# Side-chain edits in a nanobody modelled against a GCN5-related N-acetyltransferase

Target, a GCN5-related N-acetyltransferase from the Terrabacteria group (possibly a single domain): MASNAVSIAEAHFNPEVAWFRAIYAGDVPVGFLMLEDNVARQEYFLWRFMISEQYQGRGYGRKALELFFAHVKTRPGADAVETSCVPAKGGPGPFYEKMGFVYTGKEEDGELVMRREL

Starting nanobody (VHH): EVQLVESGGGLVQTGGSLRLSCTASGSISSFIEIGWYRQVPGTQYELVAGIYLGGFTYYEDSVKGRFTISRDNAKNTLYLQMNSLKPEDTGMYYCAGKLFSKPTHSWGQGTQVTVSS

A model of the two together, with the target as the first chain:
């Protein structure tokens, strides 16, 4: 139906460099994402991306990340965005690979860094 | 820095129950996500259960209906209630979470869970 539209709506918290957004399917909040929006260093890092378990498997994650990539592309000097994940079964690594992230070989605090070209 | 300390592990028979606790040195509500990982040494970590910003939860398929994650903000403690335990639940269980202040997880030292057949 036409009401399957996904949107990213602003949800404010009090961190100075973090950009938080709720993910909606229509009027229903289904997840959230958090971006480190470091304009001074022109570094863009997806800190967290989550779709509520009861809404997974419906394409909301893909649509939300597509909107997210379009947003990051508007930022100064943005040619890529990075993220990290614990290399664990049940973690987000396979989904990030499906969305175009590639493991860089770097590790930070026990997490593997991934990068996606914009 | 917020430290996480796990407790409640031990040896239990198949079908038994354990409750793991993870106490945070700071406010546990400062985590945008917090949860439990497990590992048998030499194998891949497995994300067992998590609580995310907004109260959303995640459970790995093999533990759904048997494990319940919860938190008590007044006690700065995360819990994992583990019922109907099976030998394949054996492993080191780690409390881990992400703070608003950094992009990577903070980890506890782990607590051993051993389920005998």

The site spanned a strand surface of the target (Phe20, Phe32, Met34, Phe45, Trp47, Arg48, Met50), an acidic patch (Glu108, Asp109, Glu111) and the Val86–Gly90 loop. The nanobody's CDRs covered the strands and the acidic patch, while its framework lay against the loop. Numbering runs sequentially along each chain and follows no antibody scheme.

All structures and effects on binding described here came from computation, not experiment. Each mutant was built from, and compared with, the best design up to that point, called the incumbent. Residues belong to the nanobody unless assigned to the target.

## Ile32Phe, Tyr52Gly and Lys102Met

Due to Ile32Phe, Tyr52Gly and Lys102Met, the predicted interaction was undermined. In CDR1, Ile32 had rested on target Met34. In CDR2, Tyr52 had lain against target Phe32, Arg48 and Met50, hydrogen-bonding to the arginine, whereas Lys102 in CDR3 had only grazed the target. Losing the tyrosine side chain was a plausible cost, but the mutant could not be placed reliably and the edits were not separated. The starting design remained the incumbent.

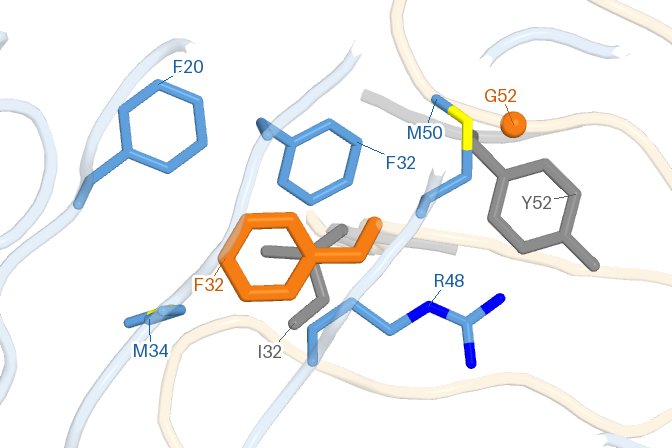
Ile32Phe and Tyr52Gly near target Phe32, Met34, Arg48 and Met50, with old side chains in gray, new ones in orange and target residues in blue. These views use one predicted model apiece and draw its polar contacts as dashes; a bond that most other predictions lack is treated as absent in the text.

## Ser101Tyr and His105Tyr

Once Ser101Tyr and His105Tyr were made in CDR3, the modelled interaction was weakened. Ser101 had brushed target Trp47. His105 had touched target Val86 and hydrogen-bonded to target Glu111 through both backbone and side chain. The larger tyrosines may have been hard to accommodate, although no dependable pose was available to show this. Neither was kept.

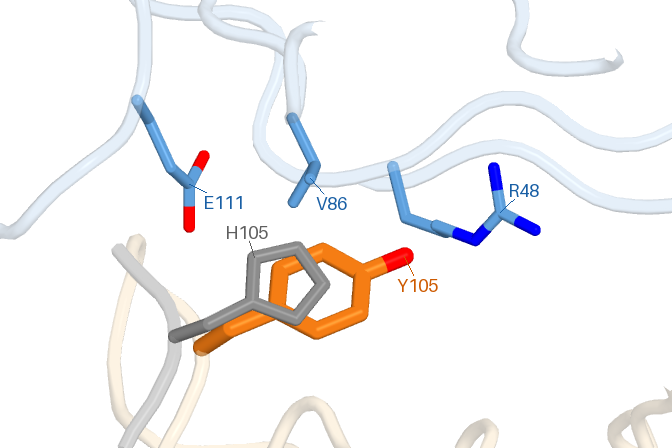
His105Tyr near target Arg48, Val86 and Glu111.

## Phe56Ile, Phe100Tyr and Thr104Val

Phe56Ile, Phe100Tyr and Thr104Val were expected to weaken binding greatly. Phe56 in CDR2 had covered target Gly31, Met50 and Ser52. In CDR3, Phe100 had sat among target Phe13, Phe20 and Met34, and Thr104 had hydrogen-bonded to target Asp109. The edits added a hydroxyl at a hydrophobic patch and removed one at an acidic patch, either of which could have been costly. The mutant's position was uncertain, and it was discarded.

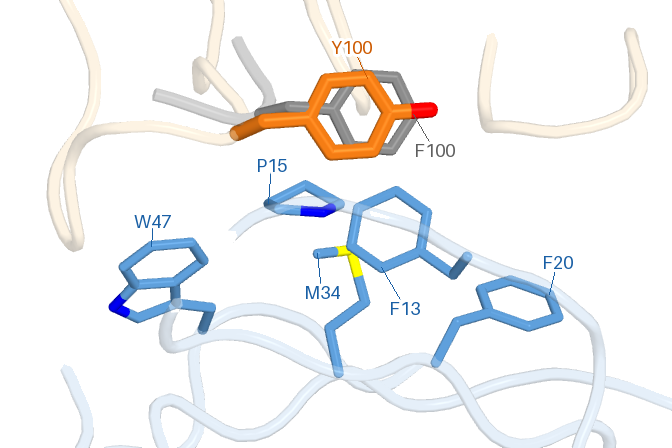
Phe100Tyr near target Phe13, Phe20, Met34 and Trp47.

## Ile32Phe, Lys98Arg and Leu99Gly

The computed verdict on Ile32Phe, Lys98Arg and Leu99Gly was a probable gain in affinity. Position 32 exchanged target Met34 for target Phe32 and Arg48. In CDR3, Lys98 had hydrogen-bonded to the backbone of target Trp47, whereas Arg98 lay against target Arg48 despite their like charges, as flat guanidinium groups sometimes do. Leu99 had made little contact, but the backbone of Gly99 hydrogen-bonded to target Arg48, as did those of Lys102 and Pro103.

Glu33 lost its salt bridge to that arginine, and Leu53 left target Phe32. The flexibility of glycine may have let CDR3 close around the arginine and repay these losses, although no edit was isolated. This mutant became the incumbent.

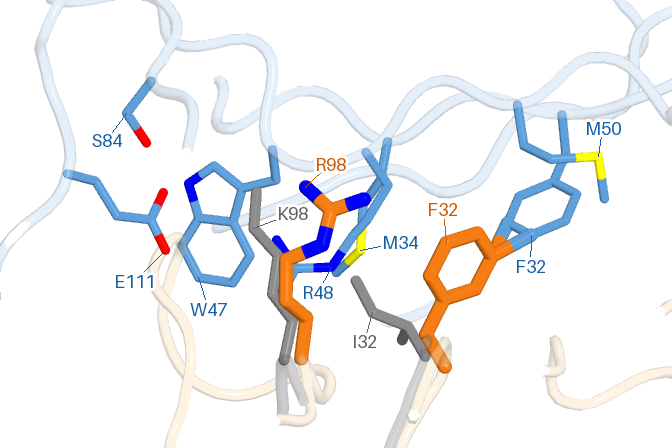
Ile32Phe and Lys98Arg near target Phe32, Met34, Trp47 and Arg48.

## Leu53Ile and His105Phe

Leu53Ile and His105Phe appeared beneficial to predicted binding. Leu53 in CDR2 had no persistent partner, and Ile53 only skimmed target Phe32. Phe105 gave up the histidine's side-chain hydrogen bond to target Glu111 but kept the backbone bond and the contact with target Val86, a natural partner for a nonpolar ring. The nanobody's Phe32 also reached target Phe20 and Met50. Better hydrophobic packing may have accounted for the gain, and both edits were carried forward.

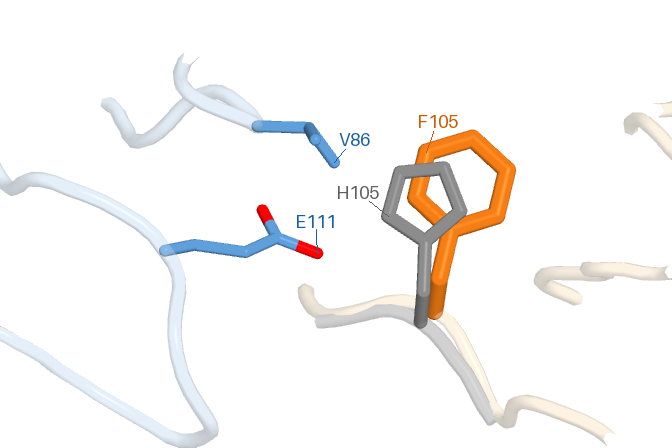
His105Phe near target Val86 and Glu111.

## Phe56Ser and Thr104Ser

With Phe56Ser and Thr104Ser, the predicted interaction was essentially undisturbed. Phe56 had lain on target Phe32, Met50 and Ser52, whereas Ser56 made only glancing contact with target Ser52 and Glu53. Ser104 kept the hydrogen bond to target Asp109 but, lacking threonine's methyl group, no longer packed against target Glu108. The edits could have been individually neutral or could have cancelled out. The incumbent was retained.

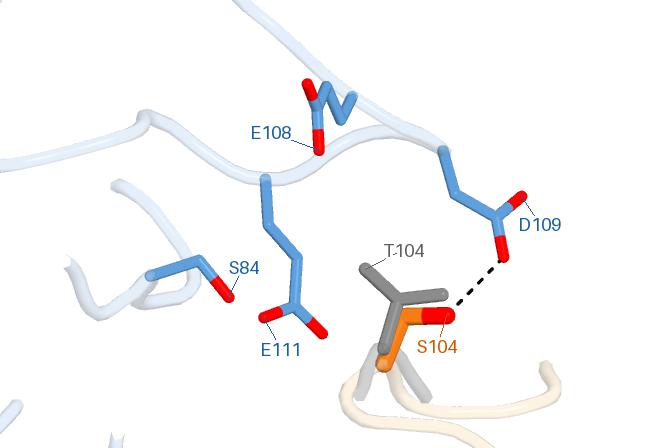
Thr104Ser near target Glu108, Asp109 and Glu111.

## Ile53Tyr, Ser101Trp and Phe105Ser

Once Ile53Tyr, Ser101Trp and Phe105Ser were made, the modelled interaction was severely undermined. Tyr53 grazed target Val6 instead of target Phe32, and Trp101 reached target Phe13. Ser105 added a hydrogen bond to target Glu111 but abandoned target Val86. Arg98 gained a salt bridge to target Glu111, while Lys102 lost one to target Asp109 and Phe100 left target Met34. The new contacts apparently did not make up for those lost, and none of the edits was kept.

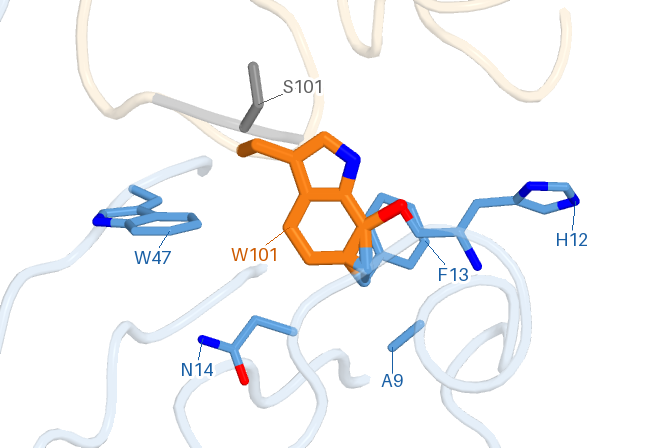
Ser101Trp near target His12, Phe13, Asn14 and Trp47.

## Phe56Ser

Phe56Ser alone was expected to improve binding. It replaced the ring's packing on target Phe32, Met50 and Ser52 with light contact at target Met50, Ser52 and Glu53. Reduced contact did not itself explain the gain, though a small polar residue may have suited this polar edge of the site. By inference, Thr104Ser had offset the benefit in the earlier pair. Ser56 joined the incumbent.

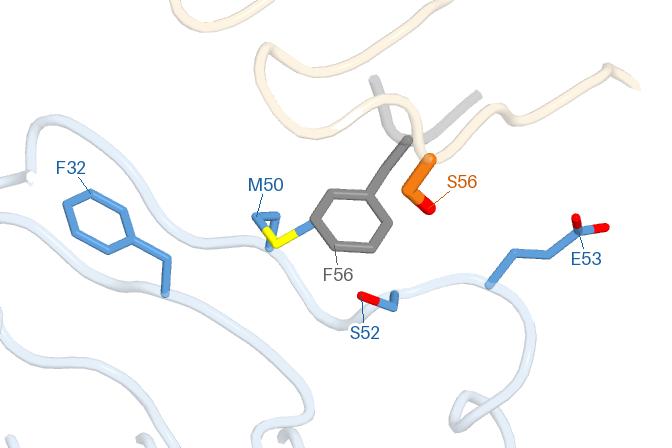
Phe56Ser near target Phe32, Met50, Ser52 and Glu53.

## Phe32Tyr

For Phe32Tyr, the prediction was a probable large loss in affinity. The tyrosine still met target Phe32 and Arg48 but lost target Met50, while Phe100 picked up target Phe13. The added hydroxyl found no hydrogen-bond partner on the target, suggesting that it was poorly tolerated in these largely nonpolar surroundings. Phenylalanine was retained.

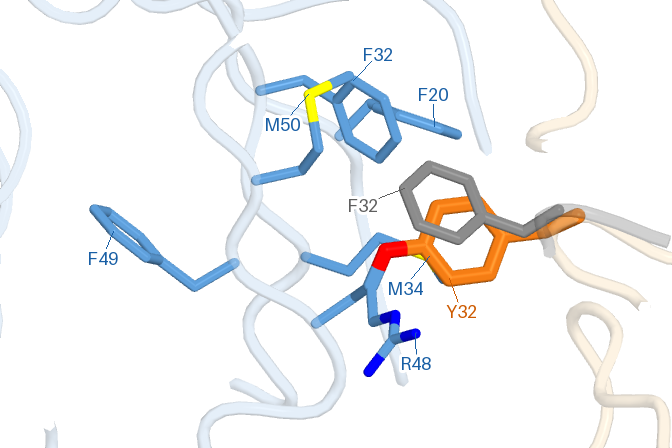
Phe32Tyr near target Phe20, Phe32, Arg48 and Met50.

## Ser101Gly and Thr104Trp

Ser101Gly and Thr104Trp appeared highly detrimental to computed binding. Ser101 had contributed little direct contact, but Thr104 had fitted against target Glu108, Asp109 and Glu111. Tryptophan removed its hydroxyl and added considerable bulk, while glycine may have loosened the loop. Without a trustworthy pose, these explanations remained conjecture. The incumbent stood.

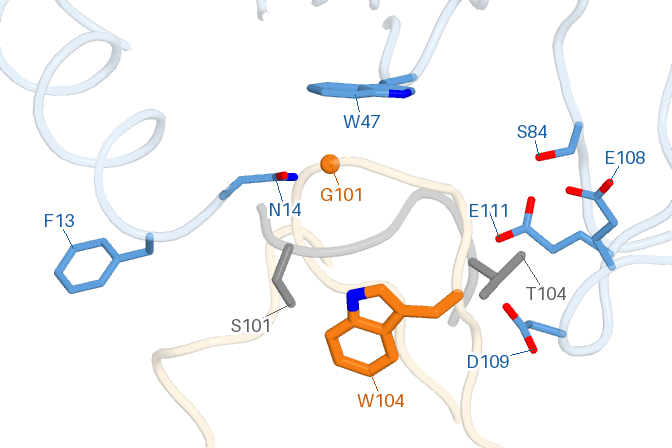
Thr104Trp and Ser101Gly near target Trp47, Glu108, Asp109 and Glu111.

## Phe32Ile, Thr57Asn and Gly99Glu

Due to Phe32Ile, Thr57Asn and Gly99Glu, the predicted interaction was greatly weakened. Thr57 in CDR2 had only brushed target Glu53. The other edits removed the ring lying on target Phe32, Arg48 and Met50 and the glycine whose backbone bonded to that arginine. Glutamate might have paired with the arginine, but it also restricts the backbone more than glycine does. No reliable arrangement emerged, and the mutant was dropped.

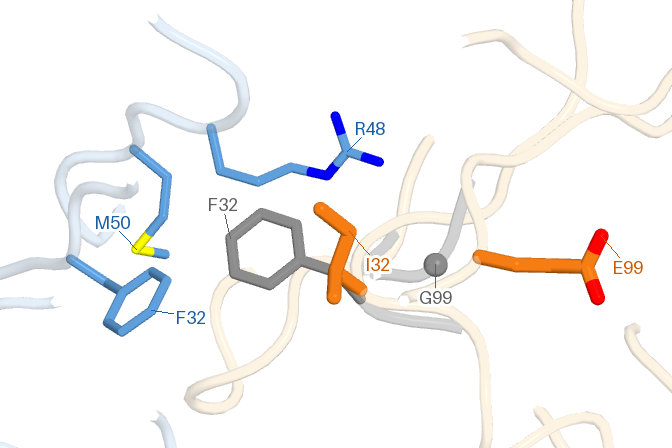
Phe32Ile and Gly99Glu near target Phe32, Arg48 and Met50, with the mutant overlaid on the incumbent's pose.

## Phe32Tyr, Ser56His and Ser101Leu

Once Phe32Tyr, Ser56His and Ser101Leu were made, the modelled interaction was sharply undermined. Both serines had touched the target only lightly, and the new contacts could not be established. Phe32Tyr had been strongly unfavorable alone and may have sufficed here, so little could be concluded about the larger residues at 56 and 101. The incumbent was unchanged.

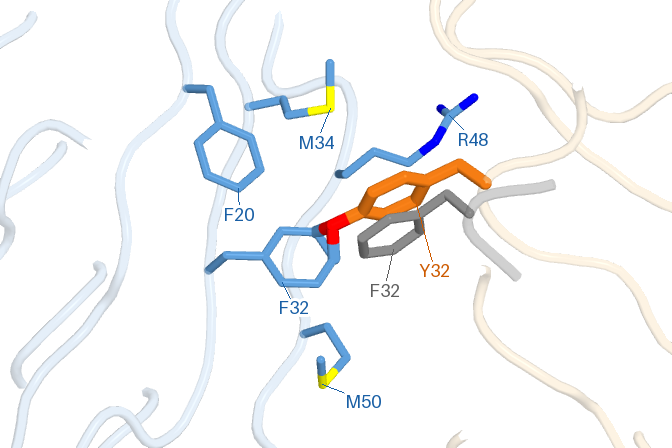
Phe32Tyr near target Phe20, Phe32, Met34, Arg48 and Met50.

## Ile53Tyr

Ile53Tyr alone was expected to weaken binding substantially. Ile53 had no lasting target contact in the incumbent, whereas Tyr53 packed against target Val6. This added contact did not explain the loss, but the result suggested that the same edit had contributed to the decline of the earlier triple mutant. Isoleucine was kept.

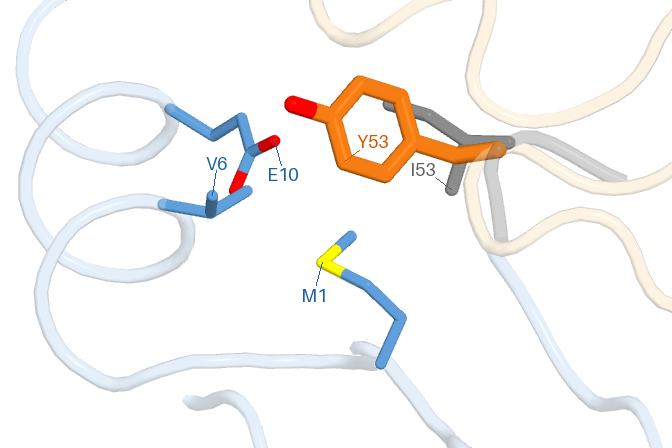
Ile53Tyr near target Met1, Val6 and Glu10.

## Tyr52Lys

The computed reading of Tyr52Lys was a probable steep loss in affinity. By this stage Tyr52 packed only on target Met50, yet without it the nanobody could not be positioned with confidence. Aromatic rings pair well with methionine, and a flexible, charged lysine was presumably a poor substitute. Tyr52 stayed.

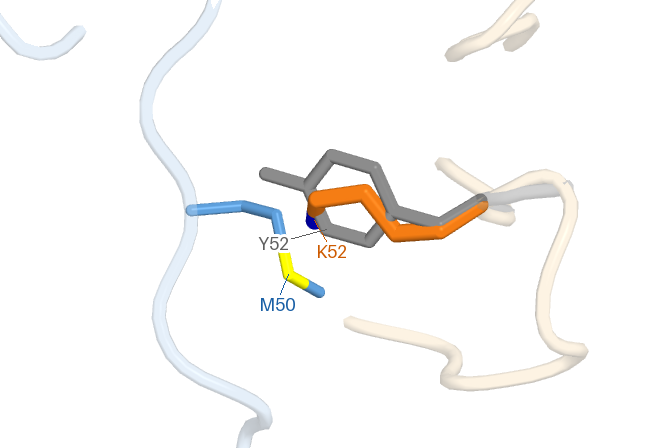
Tyr52Lys near target Met50, with the mutant overlaid on the incumbent's pose.

## Tyr52Arg and Arg98Lys

Tyr52Arg and Arg98Lys appeared very detrimental to predicted binding. The first again replaced the ring on target Met50 with a cation. The second preserved the charge beside target Arg48 but removed the guanidinium group. The pose was unresolved, and the result with Tyr52Lys suggested that position 52 alone could have been responsible. Neither edit was adopted.

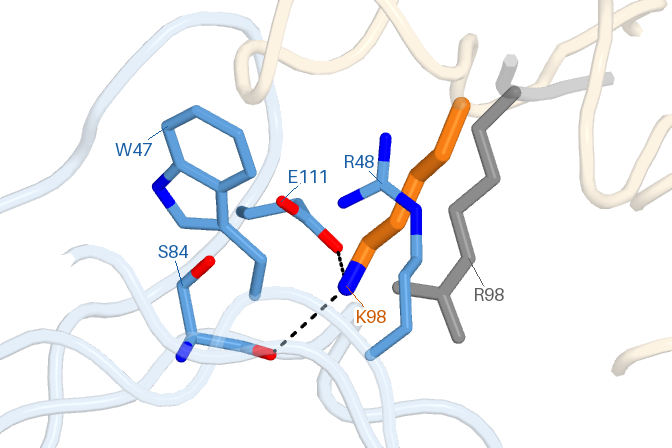
Arg98Lys near target Trp47, Arg48, Ser84 and Glu111.

## Tyr52Thr, Phe100Arg and Pro103Tyr

Due to Tyr52Thr, Phe100Arg and Pro103Tyr, the modelled interaction was severely undermined. The three original residues had all packed on hydrophobic partners: Tyr52 on target Met50, Phe100 on target Phe20 and Met34, and Pro103 on target Phe45 and Trp47. Proline may also have held its backbone ready to bond with target Arg48. The mutant gave no credible pose, the loss could not be apportioned, and the incumbent remained.

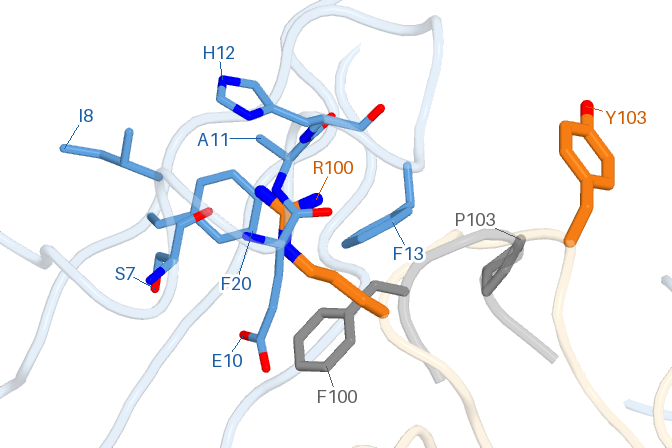
Pro103Tyr and Phe100Arg near target His12, Phe13 and Phe20, with the mutant overlaid on the incumbent's pose.

## Arg98Leu

Once Arg98Leu was made, the predicted interaction was greatly weakened. Leucine removed the like-charge pairing with target Arg48, but no well-defined complex resulted. The arginine's reach and flat, polar head therefore seemed to be worth more than any repulsion cost. Arg98 was retained.

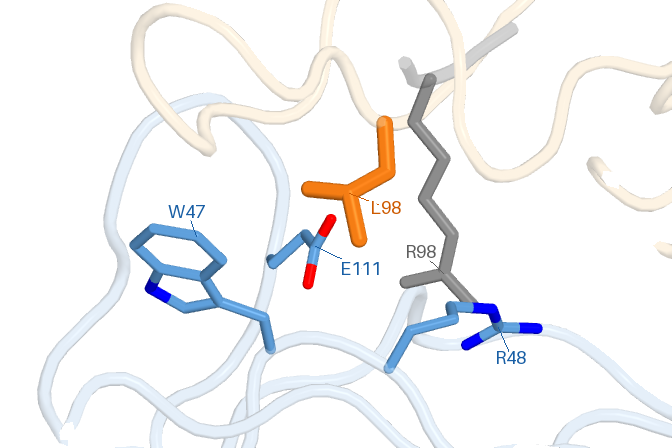
Arg98Leu near target Trp47, Arg48 and Glu111.

## Lys102Pro and Thr104Asp

Lys102Pro and Thr104Asp were expected to weaken binding markedly. Pro102 packed on target Trp47 but lost the lysine's salt bridge to target Asp109 and its backbone bond to target Arg48. Asp104 lost steady contact with the acidic patch, plausibly through charge repulsion.

Arg98 shifted from target Arg48 to a salt bridge with target Glu111 and hydrogen bonds with the backbone of target Trp47 and Ser84. Pro103 left target Phe45, and the nanobody's Phe32 left target Met50. The rearranged mutant was set aside.

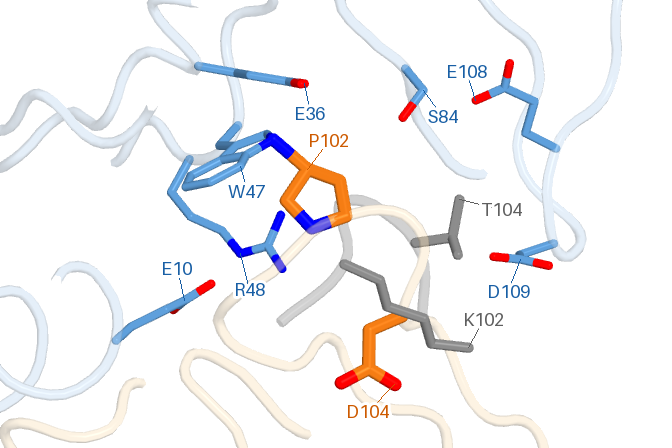
Lys102Pro and Thr104Asp near target Trp47, Arg48, Glu108 and Asp109.

## Ile53Leu and Phe100Leu

For Ile53Leu and Phe100Leu, the prediction was a probable loss in affinity. Neither residue at 53 held a steady target contact. Leu100 kept target Phe20 and Met34 and added target Phe13, but the nanobody's Phe32 lost target Met50. That contact had first appeared in the mutant that introduced Ile53, hinting at an indirect role for the isoleucine, although Phe100Leu could not be excluded as the cause. The incumbent was kept.

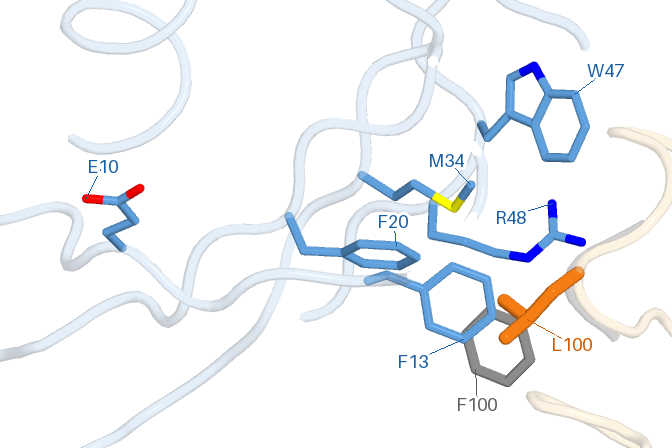
Phe100Leu near target Phe13, Phe20, Met34 and Trp47.

## The final design

The best design carried Ile32Phe, Leu53Ile, Phe56Ser, Lys98Arg, Leu99Gly and His105Phe. It was predicted to bind far better than the starting nanobody, and its interface was modelled with confidence.

Final sequence: EVQLVESGGGLVQTGGSLRLSCTASGSISSFFEIGWYRQVPGTQYELVAGIYIGGSTYYEDSVKGRFTISRDNAKNTLYLQMNSLKPEDTGMYYCAGRGFSKPTFSWGQGTQVTVSS

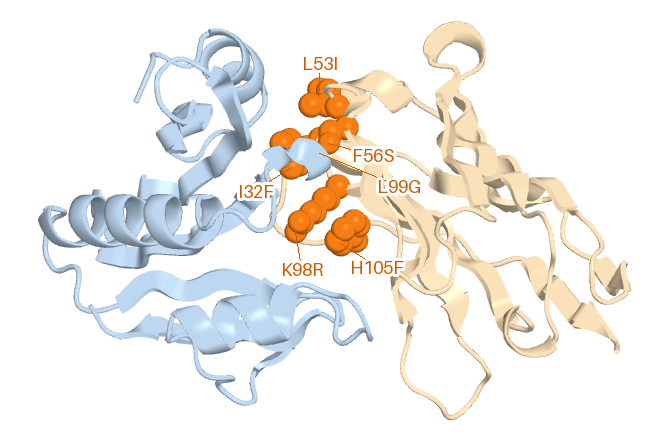
The final complex, with the target in pale blue, the nanobody in pale orange and side chains that differ from the start as orange spheres.

## What the predictions favored at this target

On the target's hydrophobic strands, the predictions favored Phe32 and Tyr52 against target Met50, Phe100 against target Phe20 and Met34, and Pro103 against target Phe45 and Trp47. At target Arg48, they favored Arg98 alongside and backbone hydrogen bonds from Gly99, Lys102 and Pro103. The acidic patch was served by the positive charge of Lys102 and the small hydroxyl-bearing Thr104, with nonpolar Phe105 on neighboring target Val86. At the margin, small polar Ser56 was preferred to phenylalanine. Framework residues Tyr37, Gln44 to Leu47 and Trp107 held the target's Val86–Gly90 loop in both the starting and final designs and were never varied.

The clearest edits to avoid, each strongly disfavored on its own, were tyrosine at 32 or 53, lysine at 52 and leucine at 98. Bulk at 101 or 104, an acid at 104 and a polar group at 100 also accompanied predicted losses, but only in combination with other edits, so those cautions were less certain.